# Side-chain preferences of a minibinder against a glycosyltransferase surface

A surface that mixes exposed nonpolar groups with arginines poses a double problem: a binder must displace water from the former while accommodating the charge of the latter. Such a site, on 4,4'-diaponeurosporenoate glycosyltransferase from Micrococcaceae, was examined with a 75-residue helical minibinder. All structures and binding changes described here were computed predictions, not experimental observations.

Target sequence: MTAPLDAVVIVVPARNEEALLRRCLVALTGATARFHILFPHVPVSVTVVLDRTTDASDQVIADFAQVEVVHSDAGCVGAARNIGIRRALENTGAPAGHTWILNTDADSVVPRDWIEQHWRLGLEGWDVVVGTVEPVRQELSAHQHLLWRQAHTLAEGHPHIHGANLAFRASAYRELGGFKSIPVHEDREFVHAARAGGLRVRATDLTRIRTSGRHHSTVHNGFASYLSRLPALEVPAEP

Starting binder: MTKREEALLRLKELEKDPDKFEDLVGFFLYSFGLSDPETAKEFTKNPYENMVKLVNEFNEKELRLILDYIDNVDQ

The predicted pose of the binder on its target:
């Protein structure tokens, strides 16, 4: 089955992510450059939504000439995703049935082939693609990474849903009515609605991204029996 | 070592890896406004030499961008 696509739009919600946004945008720029080599006639846009942001994120974005910024007061990640998607769709000339929407988060680092892999899956006729997420290895101890790996499935058909690694056809997005403006799980609710609506949903490890390990380094390791055999590590407080 | 010196060294090392080198050429073309077909064709006749020429003219912001990209590629 093939389904034509003519454009890619990428949306990144961010709130006070000045410390991590630069590496996210560097990675997106690299993935965009690689995709452009392979598909030079397919436009790609990157839109960052600064949602209730009061830090220096605007200054970071200014170093990236191709990135559009949108400001939001929504205070809700689902609403921020919708704002960015609607702005990006207003700016594209391609029909919704031929527009591929990619989502990542400001604390995430996409691989060089991220856009290409999602694009090829969209061309295969998938309506929604859910990718895997792994913490940046160097930001965890070997022990923390091992425990994380034991709790997560990095394979085709994985059971996870991550808004940081989510792609879908713009026509599917409109059919589902976008993301709900709820405090958490906007990504899960979107994918569940897609499945309930009979859309073709693909869970893949072909598009694995890396996320900040600082979010994982503040999590106790559950104090499982394995940890009871080792001295507890005291993790310094992060500002 | 200056950022310029580091960038030049890492360009030379990346030339040894054809896949990463081609991605780096693409990154240069895209990031620095060189992606129109005529300019890209001319640039890619001698991509290593042309990238060295650009790196020698880069300011600190441009050097940081290239080094940040190379760091992402090496991860």
């Amino acid at each position: 089955m093939t389904a034509p696509l003519d454009a890619v739009v990428i949306v990144v919600p961010a709130r006070n992510e000045e410390a991590l946004l630069r590496r996210c945008l560097v990675a997106l720029t690299g993935a965009t450059a690689r995709f452009h080599i392979l598909f030079p006639h397919v436009p790609v846009s990157v839109t960052v939504v600064l949602d209730r942001t009061t830090d220096a994120s605007d200054q970071v974005i200014a170093d990236f000439a191709q990135v559009e910024v949108v400001h939001s007061d929504a205070g809700c990640v689902g609403a921020a995703r919708n704002i960015g998607i609607r702005r990006a769709l207003e700016n594209t000339g391609a029909p919704a049935g031929h527009t591929w929407i990619l989502n990542t988060d400001a604390d995430s680092v996409v691989p060089r082939d991220w856009i290409e892999q999602h694009w090829r899956l969209g061309l295969e006729g998938w309506d929604v693609v859910v990718g895997t997420v792994e913490p940046v290895r160097q930001e965890l101890s070997a022990h923390q990474h091992l425990l994380w790996r034991q709790a997560h499935t990095l394979a085709e058909g994985h059971p996870h849903i991550h808004g940081a690694n989510l792609a879908f056809r713009a026509s599917a997005y409109r059919e589902l009515g976008g993301f709900k403006s709820i405090p958490v799980h906007e990504d899960r609710e979107f994918v569940h609605a897609a499945r309930a609506g009979g859309l073709r949903v693909r869970a893949t490890d072909l598009t694995r991204i890396r996320t900040s390990g600082r979010h994982h380094s503040t999590v106790h390791n559950g104090f499982a029996s394995y940890l009871s055999r080792l001295p507890a590590l005291e993790v310094p407080a992060e500002p | 070592m200056t950022k310029r010196e580091e960038a030049l060294l890492r360009l030379k090392e990346l030339e040894k890896d054809p896949d990463k080198f081609e991605d780096l050429v693409g990154f240069f073309l895209y990031s620095f406004g060189l992606s129109d077909p005529e300019t890209a064709k001319e640039f890619t006749k001698n991509p290593y030499e042309n990238m060295v020429k650009l790196v020698n003219e880069f300011n600190e912001k441009e050097l940081r961008l290239i080094l940040d990209y190379i760091d992402n590629v090496d991860q």

Each variant was built on, and compared with, the best design so far, termed the baseline. Residues belong to the binder unless marked as the target's.

## 1. S35L/R64E

Loop residue S35 grazed target H36, while R64 in helix 5 lay against the like-charged target R22. Predicted affinity was essentially unchanged, and neither substitution was kept. L35 rested on the histidine, but E64 hardly reached the arginine, which may explain why charge reversal offered no evident benefit.

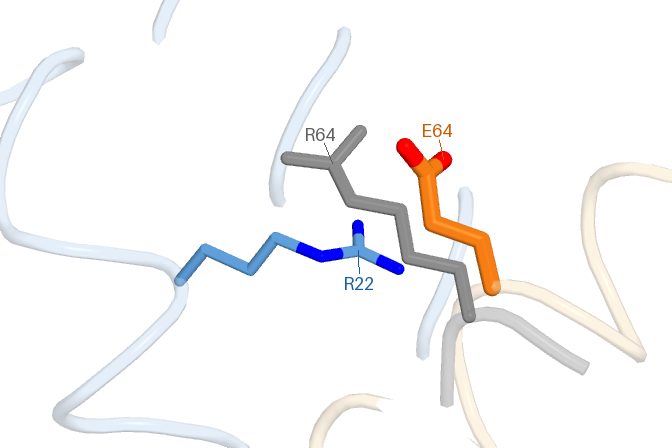
R64E beside target R22, with the old side chain gray, the new one orange and target residues blue. In every panel, a dashed line is a polar contact in that particular model; the description keeps to bonds found in a majority of the models.

## 2. R64K/D68S

Both helix 5 residues contacted target R22, D68 through a salt bridge; D68 also touched target V26. The variant ranked worse and was dropped. It could not be placed reliably on the target. Removal of the carboxylate was a plausible cause, although neither substitution was tested alone.

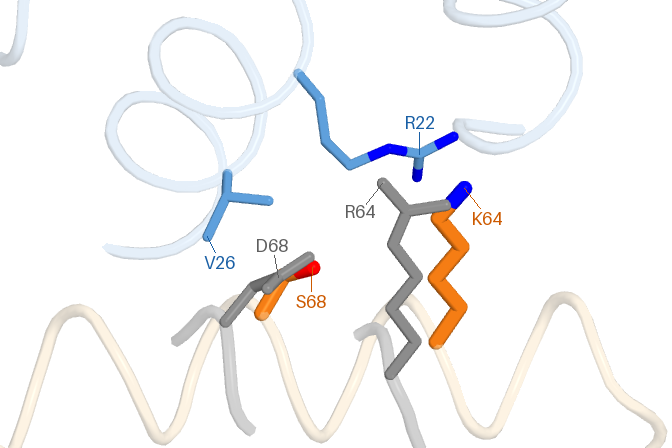
R64K/D68S with target R22 and V26.

## 3. L65R

L65 in helix 5 made a hydrophobic contact with target F64. The arginine variant was predicted to bind more weakly, so leucine stayed. Its binding geometry was uncertain, but a charged group probably made a poor partner for the phenyl ring.

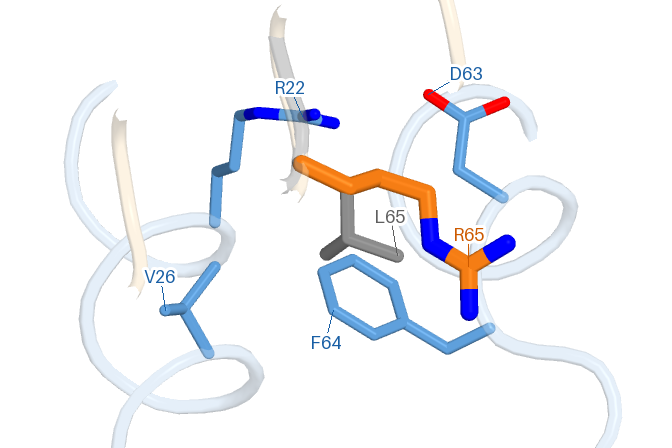
L65R superimposed on the baseline pose, with target R22, V26, D63 and F64.

## 4. E22R

E22 in helix 2 had only marginal contact with target I37. Predicted affinity increased greatly, and E22R entered the baseline.

The new arginine sat near target R34, a like-charge pairing that did not explain the gain. Elsewhere, N72 acquired a hydrogen bond to the backbone of target R23 and contact with target V109, and the Q75 backbone bonded to target R210. Meanwhile, L65 left target F64, Y69 left target G30, and D68 lost its salt bridge. The benefit may therefore have come from a shift in how the binder sat.

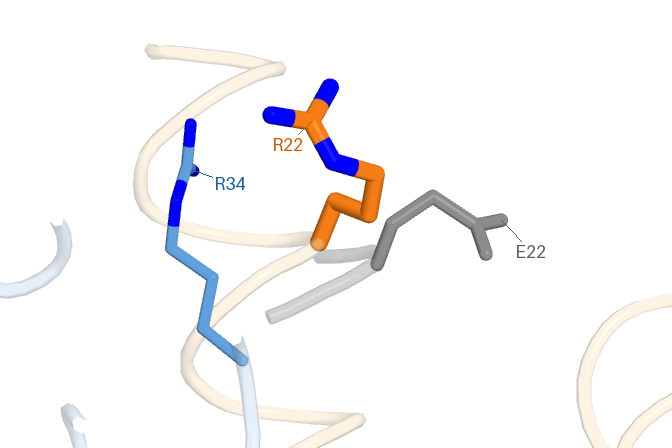
E22R with target R34.

## 5. N72Y

N72 in helix 5 touched target V109 and hydrogen-bonded to the backbone of target R23, while its own backbone bonded to target R210. The predicted effect of tyrosine was positive, and it was retained.

Y72 lay against target V26, A27, V109 and R112 and hydrogen-bonded to the target backbone at V110 and R112. L65 and D68 recovered their lost contacts and D19 paired with target R112, although Q75 lost its backbone bond. Fuller coverage of this largely nonpolar patch probably contributed.

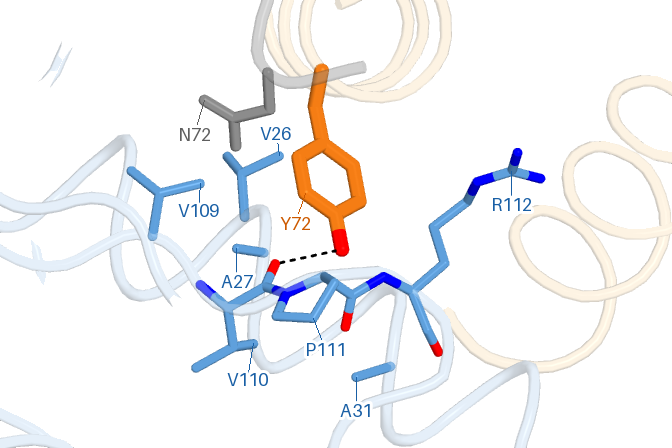
N72Y among target V26, A27, V109, V110 and R112.

## 6. L65E

In the new baseline, L65 again rested on target F64. Glutamate came out far behind in the prediction and was rejected. E65 found no stable partner, the D19 salt bridge disappeared, and F27 and Y69 separated from target G30 and V26, respectively. The cost of desolvating a charge beside an aromatic ring could account for both this result and L65R.

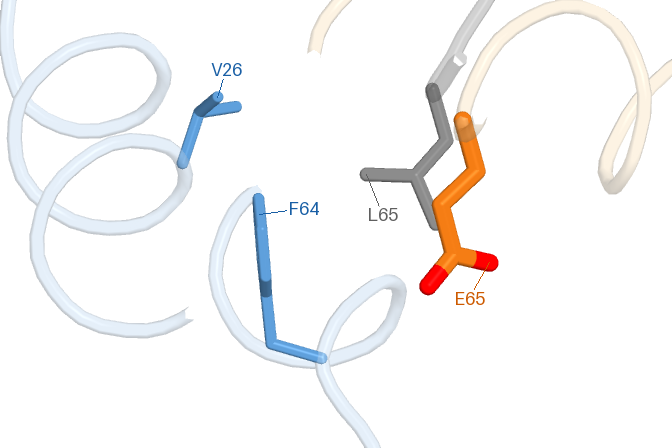
L65E with target V26 and F64.

## 7. L65F

The same leucine, facing target F64, was replaced by phenylalanine. The variant ranked about level and was not adopted. F65 preserved the contact, suggesting that another hydrophobic side chain could serve. L29 and S35 gained contacts with target I37 and H36, respectively, while D19 lost its salt bridge and Y69 left target V26.

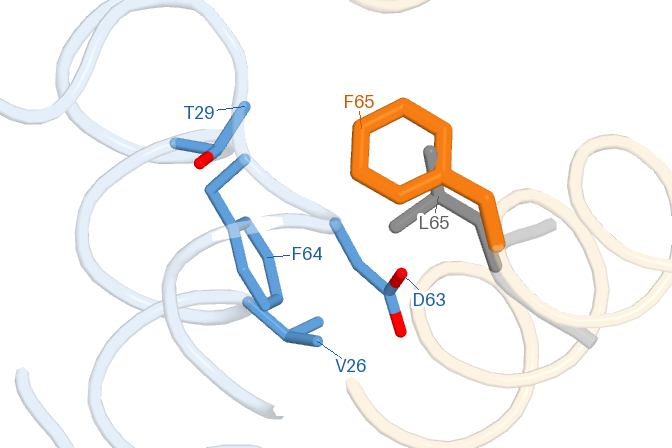
L65F with target V26, T29, D63 and F64.

## 8. D23L

D23 in helix 2 formed salt bridges with target R34 and R112. Predicted affinity decreased sharply with leucine, and the baseline stood. L23 still touched target R112 but could not pair with either charge, and neighboring contacts of D19 and F27 were lost. Charge complementarity, beyond simple contact, appeared to matter here.

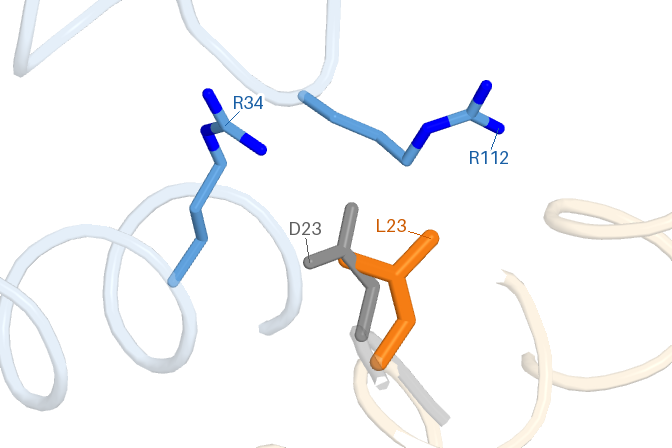
D23L with target R34 and R112.

## 9. Y69H

Y69 in helix 5 covered target V26 and G30. Histidine ranked worse and was discarded. H69 reached only target G30, which gained Y72 as a neighbor but lost F27. The smaller, more polar ring probably gave up hydrophobic contact without adequate compensation.

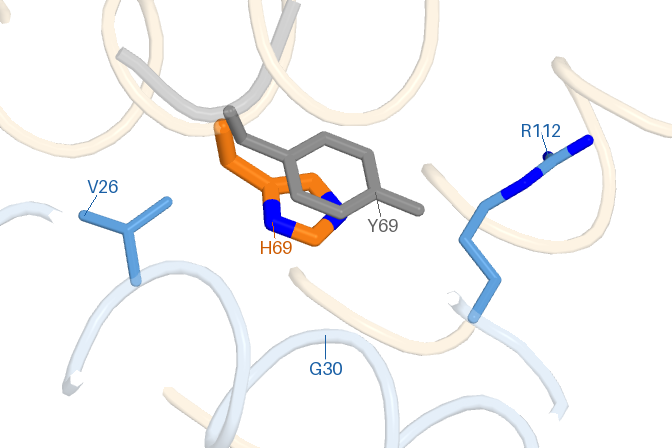
Y69H with target V26, G30 and R112.

## 10. G26A/F28Y

In helix 2, G26 scarcely reached target A33 and I37, and F28 had no persistent target contact. The variant was predicted to bind more tightly, and both substitutions were carried forward.

A26 fitted against both target residues, whereas Y28 remained off the interface. S35 and Q75 gained hydrogen bonds to target H36 and R210, respectively. The added methyl group may have filled a gap and stabilized the helix, but its effect could not be separated from that of F28Y.

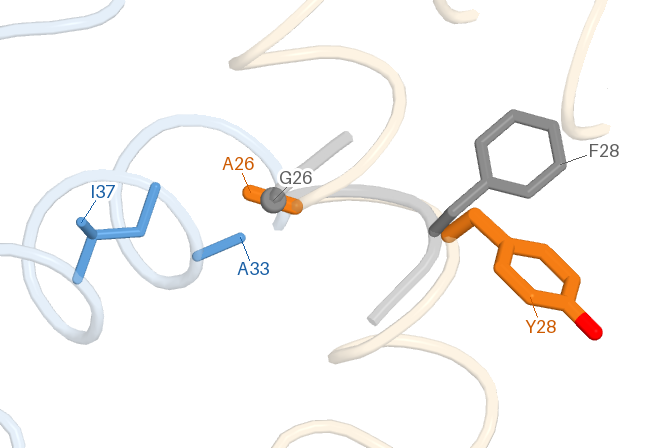
G26A/F28Y with target A33 and I37.

## 11. T44F/L54A

Neither T44 in helix 3 nor L54 in helix 4 consistently touched the target. The pair came out ahead in the prediction and joined the baseline. F44 merely brushed target I37 and A54 had no lasting partner, so the contacts left the improvement unexplained.

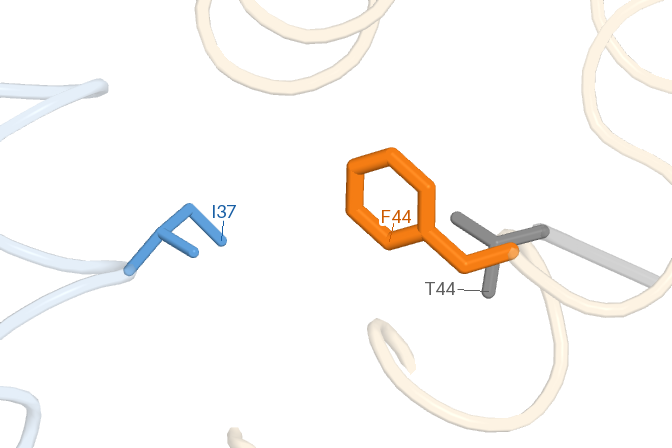
T44F with target I37.

## 12. K20D/S35N

K20 in helix 2 skimmed target R112, and S35 hydrogen-bonded to target H36 through both backbone and side chain. The predicted effect was neutral, leaving the baseline in place. D20 formed a salt bridge with the arginine, and N35 kept the hydrogen bonds while adding contact with the histidine. Looser contact between D23 and target R34 may have offset these additions.

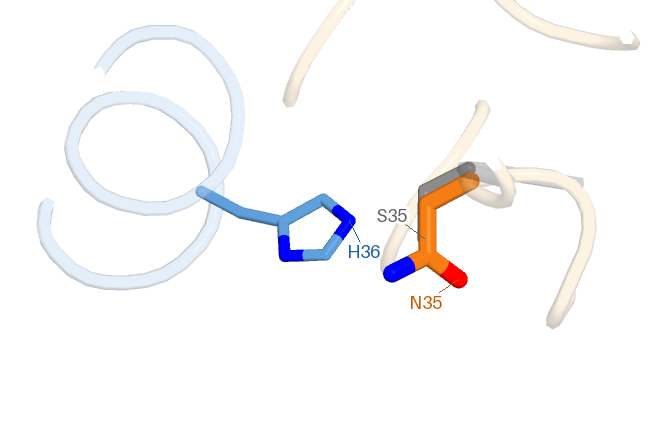
S35N with target H36.

## 13. Y69E

Y69, still lying over target V26 and G30, was changed to glutamate. Predicted affinity barely moved, and tyrosine was kept. E69 formed a salt bridge with target R112, while D23 lost its own bridge to that residue and F27 left target G30. The new ion pair perhaps supplied compensation that histidine had lacked.

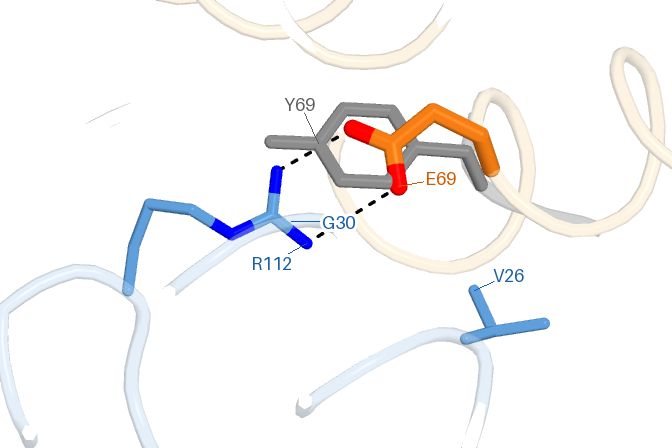
Y69E with target V26, G30 and R112.

## 14. S35D

S35, hydrogen-bonded to target H36, was replaced by aspartate. The variant ranked alongside the baseline and was set aside. D35 made only glancing contact with the histidine, implying that these loop hydrogen bonds contributed little net stabilization.

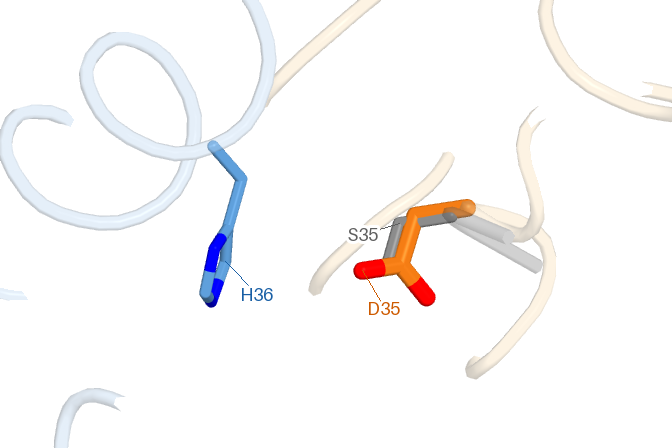
S35D with target H36.

## 15. Y72L

Y72 contacted target A27, V109 and R112 and bonded to the target backbone at V110 and R112. Leucine was predicted to bind about as tightly and was not adopted. L72 lacked those bonds and settled against target R23, V26 and A27, suggesting that nonpolar bulk mattered more than the hydroxyl group.

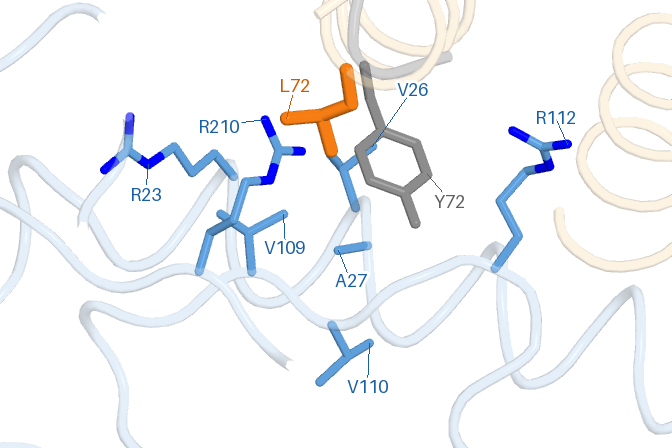
Y72L among target R23, V26, A27, V109, V110 and R112.

## 16. D68E

D68 paired with target R22 and touched target V26. Lengthening it left predicted affinity about the same, so aspartate remained. E68 kept the salt bridge and lay along the arginine, while Q75 lost its hydrogen bond. Either acid apparently sufficed.

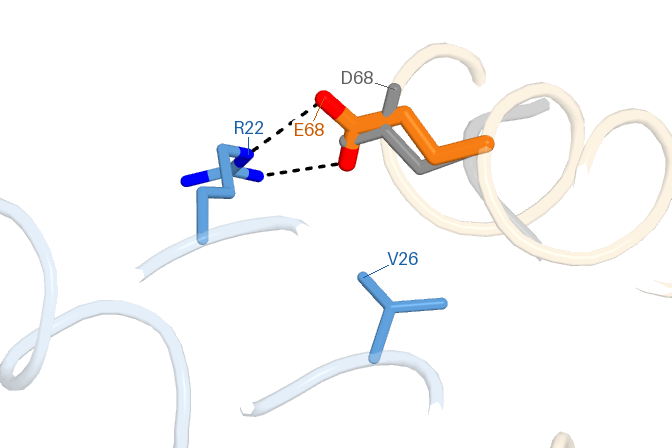
D68E with target R22 and V26.

## 17. S35D/L65Y

S35 bonded to target H36, and L65 adjoined target F64. The double substitution came out level in the prediction and was not retained. D35 again hardly engaged the histidine, while Y65 maintained contact with target F64, consistent with a need for an uncharged, hydrophobic surface there. R64 no longer rested on target R22, and Q75 lost its hydrogen bond.

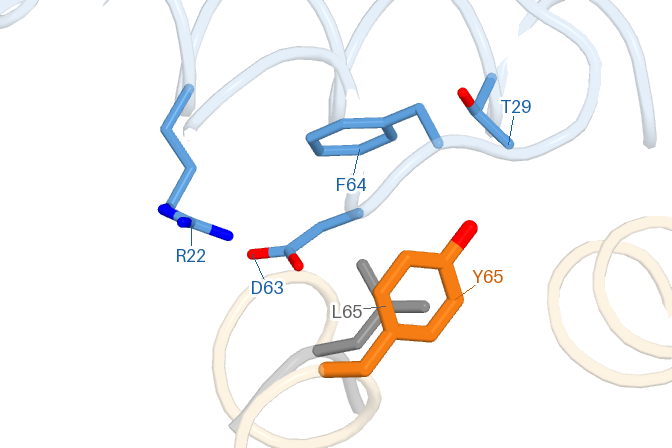
L65Y with target R22, T29, D63 and F64.

## The resulting design and the preferences of the site

The best design carried E22R/G26A/F28Y/T44F/L54A/N72Y and was predicted to bind far more tightly than the starting binder, with a confidently modelled interface.

Final binder: MTKREEALLRLKELEKDPDKFRDLVAFYLYSFGLSDPETAKEFFKNPYENMVKAVNEFNEKELRLILDYIDYVDQ

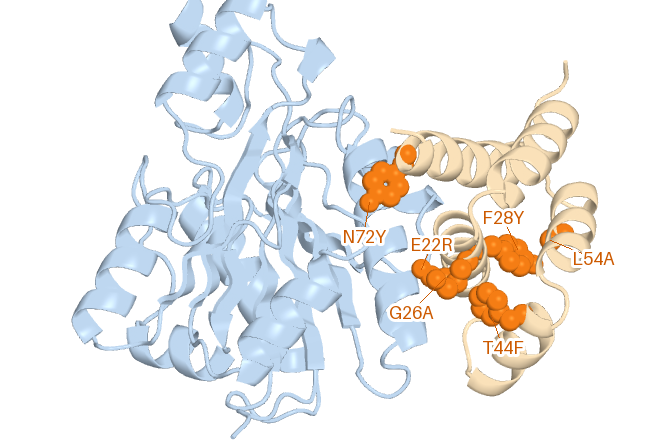
The final complex, with the target pale blue, the binder pale orange and side chains differing from the start as orange spheres.

The predictions favored an interface carried by helices 2 and 5. In helix 2, they called for an acid at position 23, facing target R34 and R112. Alanine at 26 fitted against target A33 and I37, although it was tested only with F28Y. The aromatic F27 and Y30 covered the target helix around T29 but were never varied. Arginine at 22 was strongly favored and T44F/L54A also helped, in both cases without a clear local explanation.

In helix 5, the predictions favored leucine or an aromatic residue at 65 against target F64, tyrosine or leucine at 72, and probably an acid at 68 opposite target R22. Position 69 accepted tyrosine for packing or glutamate for ion pairing, and loop position 35 was permissive. The changes to avoid were a charge of either sign at 65, leucine in place of the acid at 23, histidine at 69, and the combination R64K/D68S.